Designing a minibinder against methylated-DNA--[protein]-cysteine S-methyltransferase

The binder covers a surface of loops and neighbouring helices on its target, the methylated-DNA--[protein]-cysteine S-methyltransferase from Alphaproteobacteria. A loop rich in leucine runs through this surface, with aspartates, glutamates and an arginine nearby.

Target sequence: MFTSSLTTPLGYMRARSSTDGLYALDWQQTPFTTPDLDNDVSRETIHQLHLYLQGKLQRFTLPLDLSLHSQAFCKWLEVMSAIPYGQTISYKDFAKRWGNEKAARAAGQACQRNPLPVILPCHRVVQSNGTFDNYSGGDKTTPHDPENIKRKQWLISLEAEHRSVI

Starting minibinder, 72 residues: LRERFEKEFEEFAAFMAIVAIRNKKLGRAMFKLLFAMRDNIAKIEDPKAIEEIEKAKKELREVLEEFKRLQQ

Predicted starting complex, target first:
């Protein structure tokens, strides 16, 4: 296991990578208590996260290691990765893009189980009226915690400010 | 020239996202190539770096053309 860390205004991020790729991003309110042991993947992840949080990067290009996850779950992540920067869609629309608009609960579960918040953009999925009352980036056991909701709002606002036309 | 490169990068980025999720070994190898290309851009006046960049661009175009043929 290799790690690199980043301090943000809304907490501490840690990238966890194998020799093959990034497999987890942690985002918590308190500092990490163990020292990092980095590799090229964990360093590149933090570099891209730093640029993203400055509004200077709109698409992550990182090797991933999702080998612990089922092929079915990874299909949700593929669809999620295609949600454009600066856009939000509903859980119903996310499920529709996955292949069945009636699967909105499963869409929510995929967002909750996302091992790579920010990098895989679960924050771009919101309720049909454009509001949200949860985010699992960081502490997944308390998705309604105001701190997690602040993180989701921050990411949505950041992307809205910096979206570009190609 | 700029528009052409931007289009190729957009299609490549979409392909890379799928590869990164589906196949960690292929994704890892492709990202090593991508980062080597990025790191050599700062050496644009170095003839060896220019040769490496042009070779990698040719390989990328070939992969993108093959990917387009297989999308049906």
């Amino acid at each position: 296991m290799f790690t690199s860390s980043l301090t943000t205004p809304l907490g501490y991020m840690r990238a966890r990578s194998s020799t093959d790729g990034l497999y987890a991003l942690d985002w918590q309110q308190t500092p990490f208590t163990t020292p990092d042991l980095d590799n090229d993947v964990s360093r590149e992840t933090i570099h891209q996260l730093h640029l993203y949080l400055q509004g200077k990067l709109q698409r992550f290009t990182l090797p991933l290691d999702l080998s612990l996850h089922s092929q079915a779950f990874c299909k949700w992540l593929e669809v999620m990765s295609a949600i454009p920067y600066g856009q939000t869609i509903s859980y119903k629309d996310f499920a529709k893009r996955w292949g069945n608009e009636k699967a909105a609960r499963a869409a929510g579960q995929a967002c909750q189980r996302n091992p790579l918040p920010v990098i895989l953009p679960c924050h771009r999925v919101v309720q049909s009226n454009g509001t949200f009352d949860n985010y699992s980036g960081g502490d997944k056991t308390t998705p309604h915690d105001p701190e997690n909701i602040k993180r989701k709002q921050w990411l949505i606002s950041l992307e809205a400010e910096h979206r570009s036309v190609i | 020239l700029r528009e052409r490169f931007e289009k190729e990068f957009e299609e490549f980025a979409a392909f890379m996202a799928i590869v990164a999720i589906r196949n960690k070994k292929l994704g890892r190898a492709m990202f090593k190539l991508l980062f080597a290309m990025r790191d050599n851009i700062a050496k644009i006046e170095d003839p060896k770096a220019i040769e490496e960049i042009e070779k990698a661009k040719k390989e990328l175009r070939e992969v993108l053309e093959e990917f387009k043929r297989l999308q049906q």

Each mutant was made from the best design at that point, called the parent, and compared with it. All structures and outcomes were computed, by predicting each complex and assessing its interface, and none was measured.

1. By prediction, E10A+R22P+R38P appeared to compromise binding severely. In the starting design, binder Arg22 and Arg38 formed salt bridges with target Glu78 and Glu44 respectively, while binder Glu10 had no steady partner. The mutant could not be placed on the target with confidence. Proline removes the charge and lacks the backbone hydrogen that a helix needs, so lost bridges and distorted helices were both plausible causes.

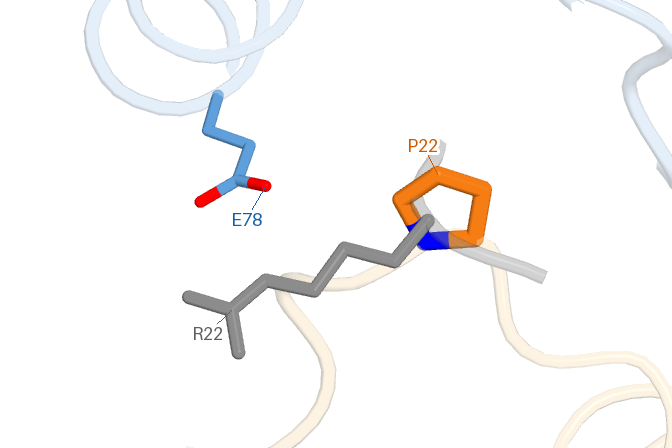
R22P beside target Glu78, with the mutant laid onto the parent's pose; in close-ups the old side chain is gray, the new one orange and target residues blue. Throughout, dashed lines are the polar contacts of just the one model drawn; only those that persist from model to model count as bonds in the text.

2. The I21K+R22Y+K24N mutant seemed, as modelled, to bind far less strongly than the parent. Binder Ile21 had nestled against target Leu66, Cys74, Leu77 and Glu78. Binder Arg22 had paired with target Glu78, and binder Lys24 with target Asp20 and Asp65. No reliable complex emerged, perhaps because a charge entered a largely hydrophobic patch just as the surrounding salt bridges were removed.

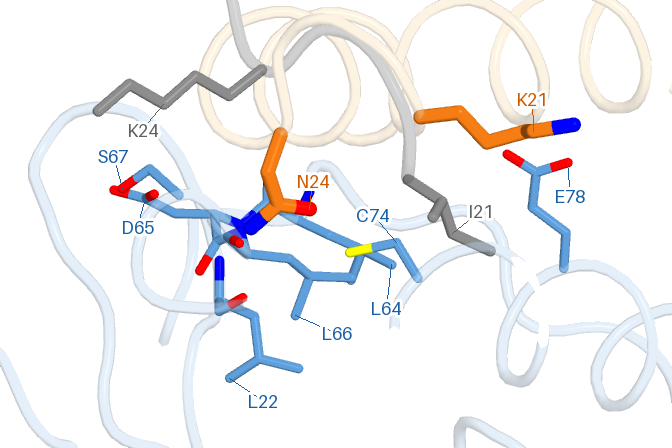
I21K and K24N, laid onto the parent's pose, near target Leu64, Asp65, Leu66, Cys74 and Glu78.

3. R38N made predicted binding weaker. The parent's Arg38, on helix 2, reached target Glu44, and without it the binder's position became uncertain. Asparagine is shorter than arginine and uncharged, so this single mutation suggested that the salt bridge helped hold the binder in place.

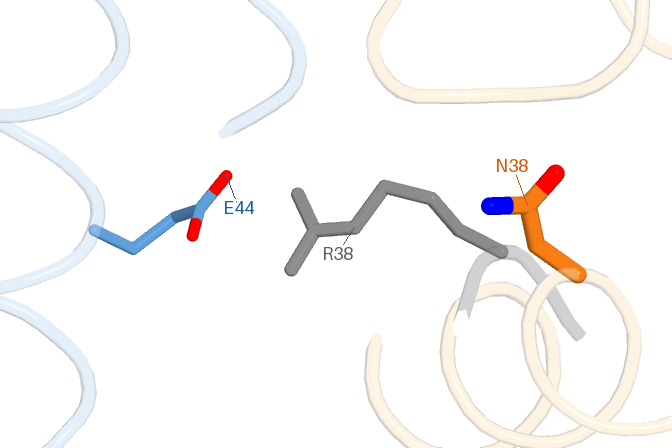
R38N beside target Glu44.

4. In the calculations, I21M+K24I+F31L appeared to weaken binding greatly. Binder Phe31 had rested on target Thr61, Leu62 and Pro63. The mutant exchanged that ring for a smaller side chain, put a flexible methionine in place of its branched Ile21 and gave up the charge of its Lys24. It had no dependable binding mode, and the contributions of the three mutations could not be separated.

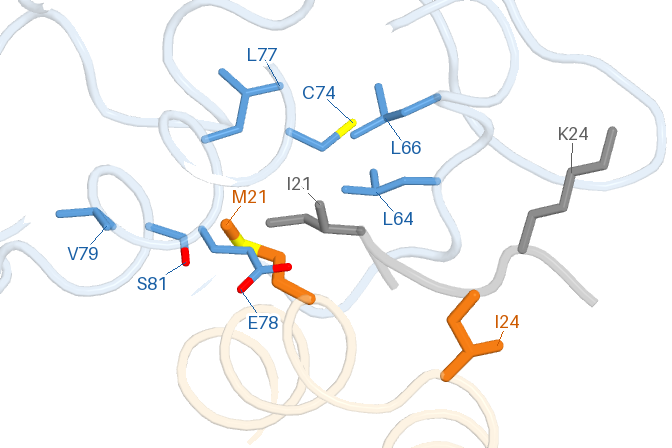
I21M and K24I, laid onto the parent's pose, near target Leu64, Leu66, Cys74, Leu77 and Glu78.

5. The K24Q mutant was predicted to bind much less strongly than the parent. Binder Lys24 had lain against target Asp20, Asp65 and Ser67, bridging to both aspartates. Glutamine is fairly long and can donate hydrogen bonds, yet the mutant found no convincing position. The positive charge between these acids was probably what mattered.

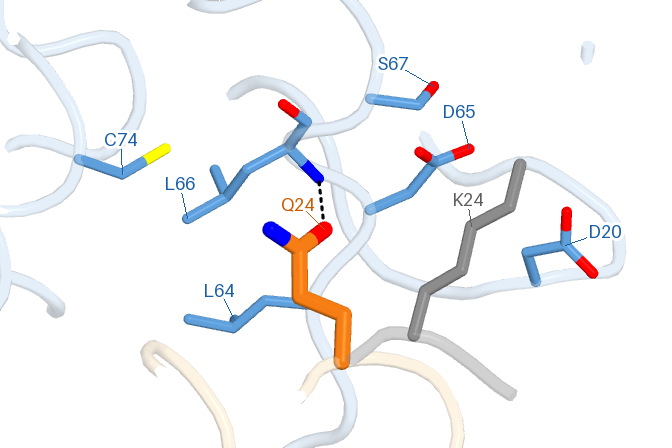
K24Q among target residues including Asp20, Asp65 and Ser67.

6. F31L made computed binding far weaker. Leucine kept binder position 31 hydrophobic, but the complex was no longer predicted with confidence. A flat aromatic ring often packs well against proline, and leucine may have been too small or the wrong shape to cover the target loop from Thr61 to Pro63.

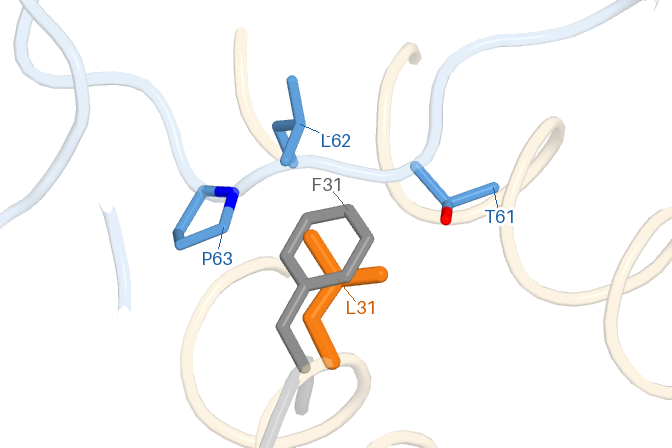
F31L beside target Thr61, Leu62 and Pro63.

7. As modelled, K24L appeared to impair binding badly. Leucine can mimic the hydrocarbon stem of lysine, but it offers nothing to the carboxylates of target Asp20 and Asp65, and the binder's placement was left unresolved. A polar and a nonpolar neutral replacement had now fared alike, strengthening the case for charge at this position.

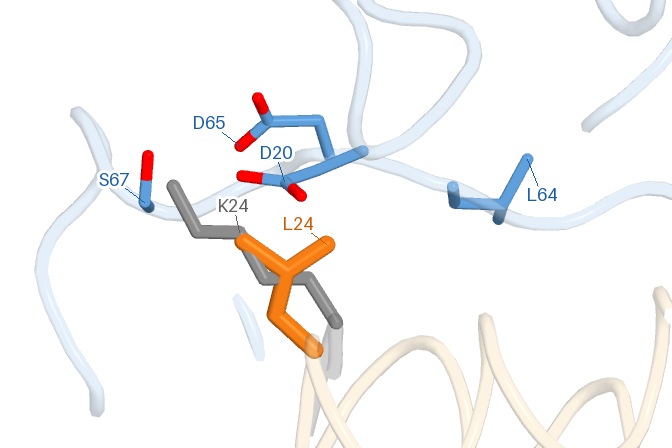
K24L near target Asp20, Leu64, Asp65 and Ser67.

8. The K24E+L34F+F35L mutant seemed, by prediction, to bind less strongly than the parent. Binder Phe35 had touched target Glu44 and Pro63, whereas binder Leu34 had no consistent contact. The mutant gave no trustworthy complex, and its Glu24 would be expected to repel target Asp20 and Asp65. The contacts did not explain why the loss was milder than with the neutral replacements of Lys24. The starting design remained the parent.

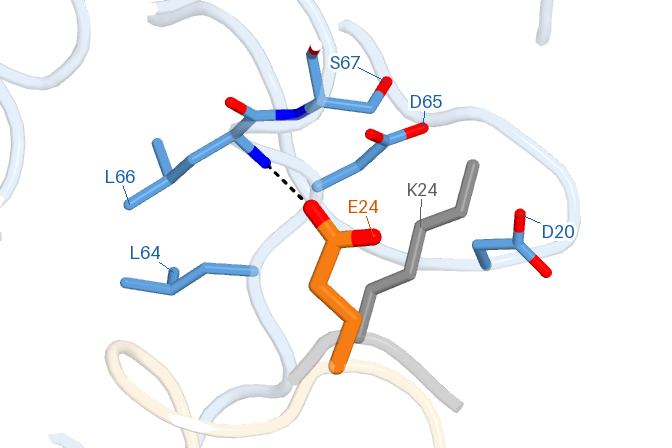
K24E near target Asp20, Asp65 and Ser67.

9. F35V made predicted binding much stronger, and this mutant became the parent. Binder Phe35 had leaned on target Glu44 and Pro63, but Val35 made no steady contact at all. The gains came on helix 1, where binder Glu10 formed a salt bridge with target Arg59 and binder Met16 settled against target Thr61 and Leu62. Binder Phe31 lost its contacts with those same two residues. Removing the bulky ring may have let the helices seat differently, a reminder that a side chain can touch the target without helping.

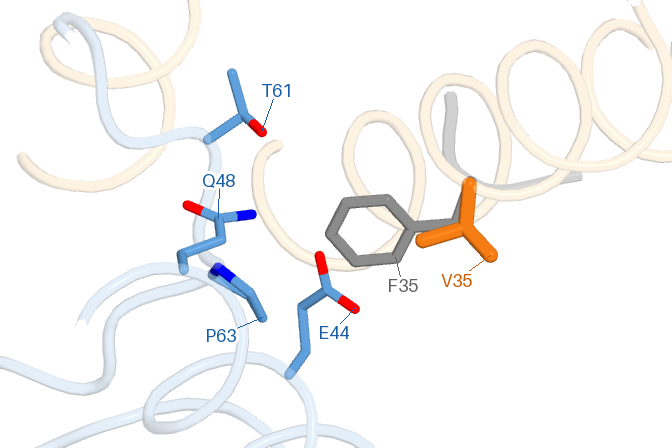
F35V with target Glu44, Gln48, Thr61 and Pro63.

10. In the predictions, E6K appeared to be neutral, and it was not kept. Neither glutamate nor lysine at binder position 6 engaged the target, which probably explained why even a charge reversal was tolerated.

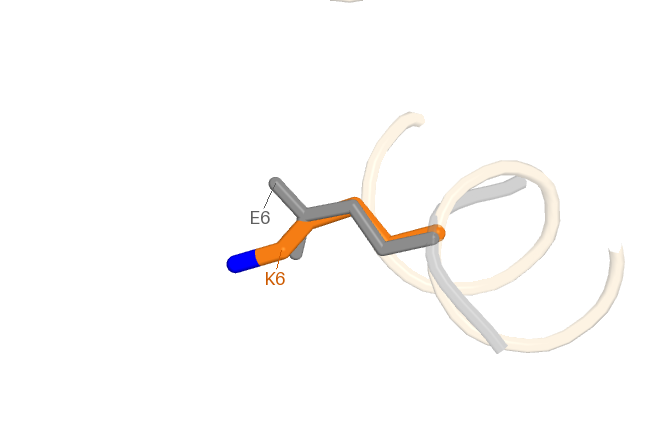
E6K, with no target residue close enough to be drawn.

11. The I18V mutant was expected to bind about as strongly as the parent and was not carried forward. Binder Ile18 lay against target Glu78, and valine did the same. Both are hydrophobic and branch close to the backbone, so the extra carbon of isoleucine seemed dispensable.

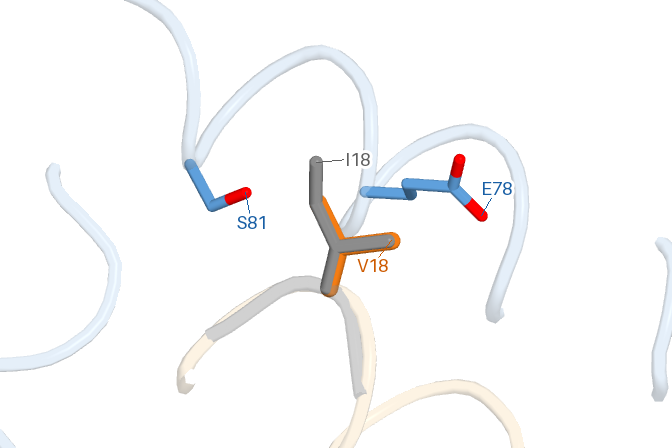
I18V beside target Glu78 and Ser81.

12. A13L+M16V+R28A made modelled binding far weaker. Binder Arg28 had hydrogen-bonded to the backbone of target Thr19, lain along target Asp20 and Pro63, and formed a salt bridge with target Asp40. Binder Met16 had covered target Thr61, Leu62 and Pro63, while binder Ala13 only grazed target Arg59 and Thr61. The mutant had no well-defined place on the target. Alanine cannot supply arginine's polar bonds, valine lacks methionine's reach, and leucine may have crowded the loop, so any of the three could have contributed.

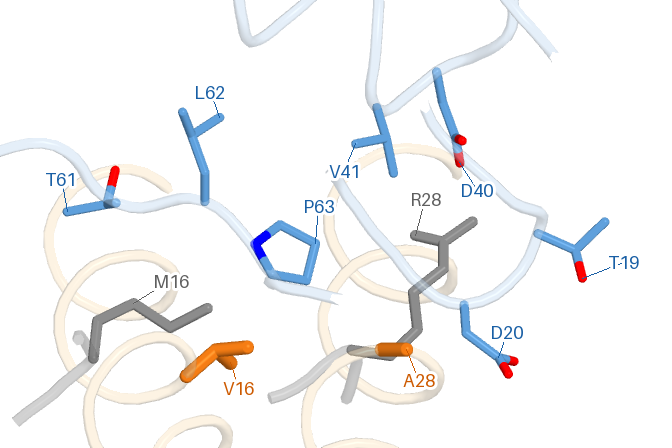
R28A and M16V near target Thr19, Asp20, Asp40, Thr61, Leu62 and Pro63.

13. By computation, K7R appeared to compromise binding severely. Neither residue at binder position 7 held a contact with the target. Elsewhere, the bridge from binder Glu10 to target Arg59 disappeared, while binder Ala13 met Arg59 and binder Phe31 met target Val41 and Leu62. The lost bridge may have mattered, but the contacts did not show how so conservative a mutation caused so large a change.

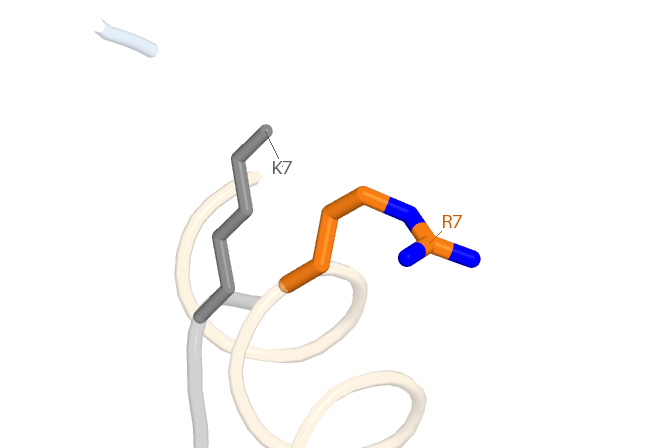
K7R, with the parent laid onto the mutant's pose and no target residue near enough to be drawn.

14. The A20I+I21W+R22K mutant seemed, in the model, to bind far less strongly than the parent. Binder Ile20 touched target Leu64 as alanine had. Binder Trp21 left target Cys74 but reached target Leu64, Ser81 and Leu120, with a hydrogen bond to Ser81, and binder Phe31 also gained contacts. However, binder Lys22 did not keep arginine's bridge to target Glu78, and binder Ile18 lost that glutamate too. The large indole may have displaced this end of helix 1, although the shorter reach of lysine could also have contributed.

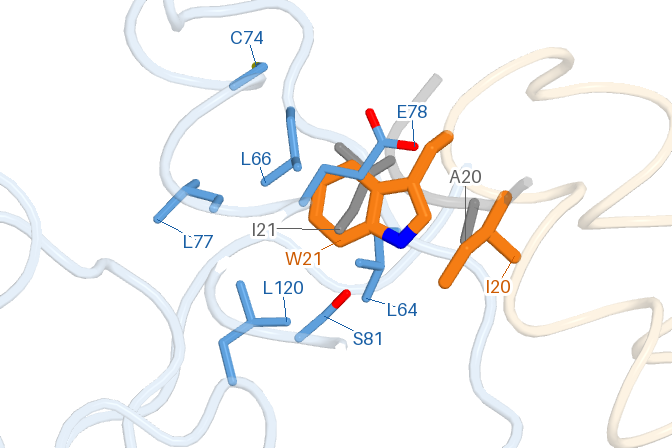
I21W and A20I among target Leu64, Leu66, Leu77, Glu78, Ser81 and Leu120.

15. I21F+G27A+Q71N made predicted binding much weaker. Like tryptophan, binder Phe21 spread onto target Leu64, Ser81 and Leu120 and left Cys74. Binder Ala27 sat more firmly on target Pro63 than glycine had, and binder position 71 stayed out of contact. Binder Arg28 and Phe31 gained target Val41, but binder Ile18 and Leu34 lost target Glu78 and Thr61 respectively. An aromatic residue at position 21 had again coincided with the release of Ile18, suggesting excess bulk, though neither mutant isolated that effect.

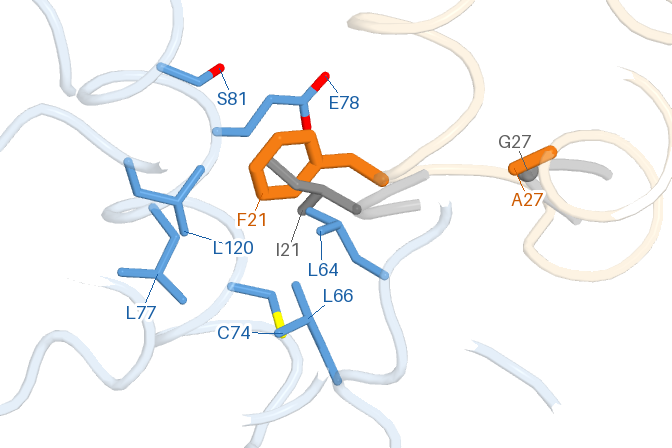
I21F and G27A with target Leu64, Leu66, Cys74, Glu78, Ser81 and Leu120.

16. By prediction, K7R+F15N+A29E appeared to boost binding greatly, and all three mutations passed into the new parent. None of these positions contacted the target steadily, before or after. Binder Ile21 lost target Cys74, and binder Phe31 gained target Val41 and Leu62. Phe31 had made the same gains with K7R alone, so they could not explain the improvement, although this time the bridge from binder Glu10 to target Arg59 survived. F15N, A29E or both evidently changed the outcome, perhaps by altering how the binder's helices sat together.

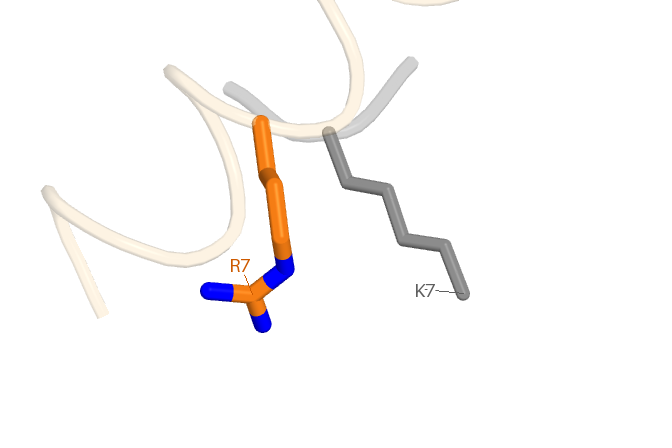
K7R, with no target residue within drawing distance.

17. The A17Y mutant was computed to bind about as strongly as the parent and was not retained. Binder Ala17 had only brushed target Ser81, whereas tyrosine rested against it. There seemed to be room for a ring here, but little to gain from covering a small polar side chain.

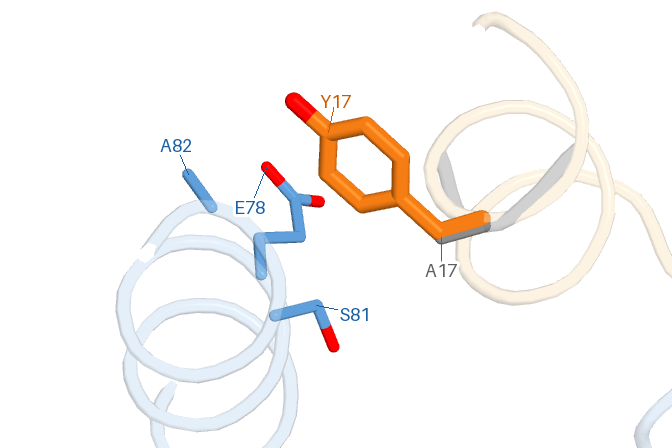
A17Y beside target Glu78, Ser81 and Ala82.

18. I18R+I21R+L34N made modelled binding far weaker. Binder Arg18 lost isoleucine's contact with target Glu78, binder Arg21 left target Leu66 and scarcely reached Glu78, and binder Asn34 let go of target Thr61. Despite new contacts from binder Ala13 and Phe31, the losses spread, with binder Met16, Ala20 and Arg22 parting from target Pro63, Leu64 and Glu78 respectively. Extra arginines near an acid produced no new salt bridge, and the mutant probably suffered from losing hydrophobic packing and from clustering like charges.

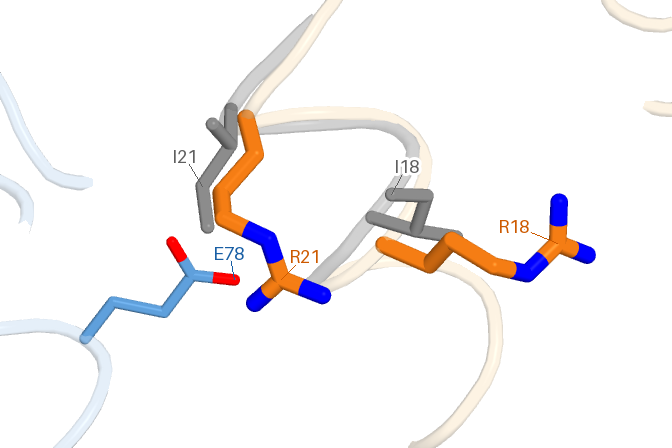
I21R and I18R near target Glu78, with the parent laid onto the mutant's pose.

The best design overall was mutant 16, which carried K7R+F15N+A29E+F35V relative to the start. It was predicted to bind far more strongly than the starting design, with a confidently modelled interface.

Final sequence: LRERFEREFEEFAANMAIVAIRNKKLGREMFKLLVAMRDNIAKIEDPKAIEEIEKAKKELREVLEEFKRLQQ

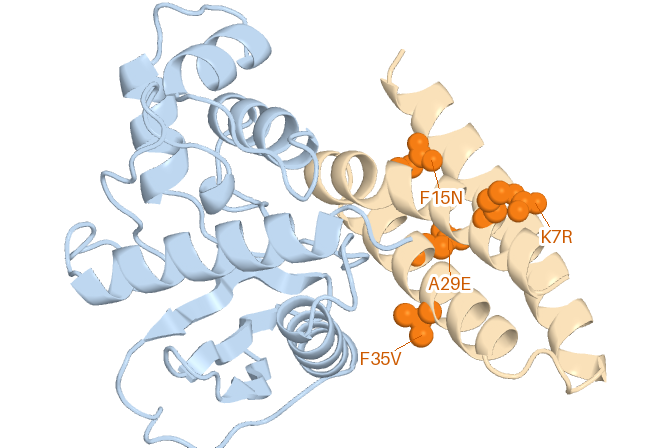
The whole final complex, with the target pale blue, the binder pale orange and the side chains that differ from the start as orange spheres.

The predictions favored a binder that laid hydrophobic side chains along the target loop from Thr61 to Leu66 and met the surrounding acids with positive charges. Single mutations gave the clearest support for a positive residue at binder position 24, facing target Asp20 and Asp65, a long positive residue at 38, facing target Glu44, and an aromatic ring at 31, over target Pro63. Contacts and combined mutations also pointed to binder Arg28 at target Thr19 and Asp40, binder Arg22 at target Glu78, and binder Glu10 at target Arg59. Binder Met16, Ile18, Ala20, Ile21 and Leu34 supplied the nonpolar packing, with valine serving about equally at 18.

At binder position 35 the predictions preferred the smaller valine to phenylalanine, and they favored Arg7 only in the company of Asn15 and Glu29. They argued against neutralizing binder Lys24 or Arg38 and against trading Phe31 for leucine. On the less direct evidence of combined mutations, they also disfavored prolines in the contact helices and charged or bulky aromatic side chains at binder position 21.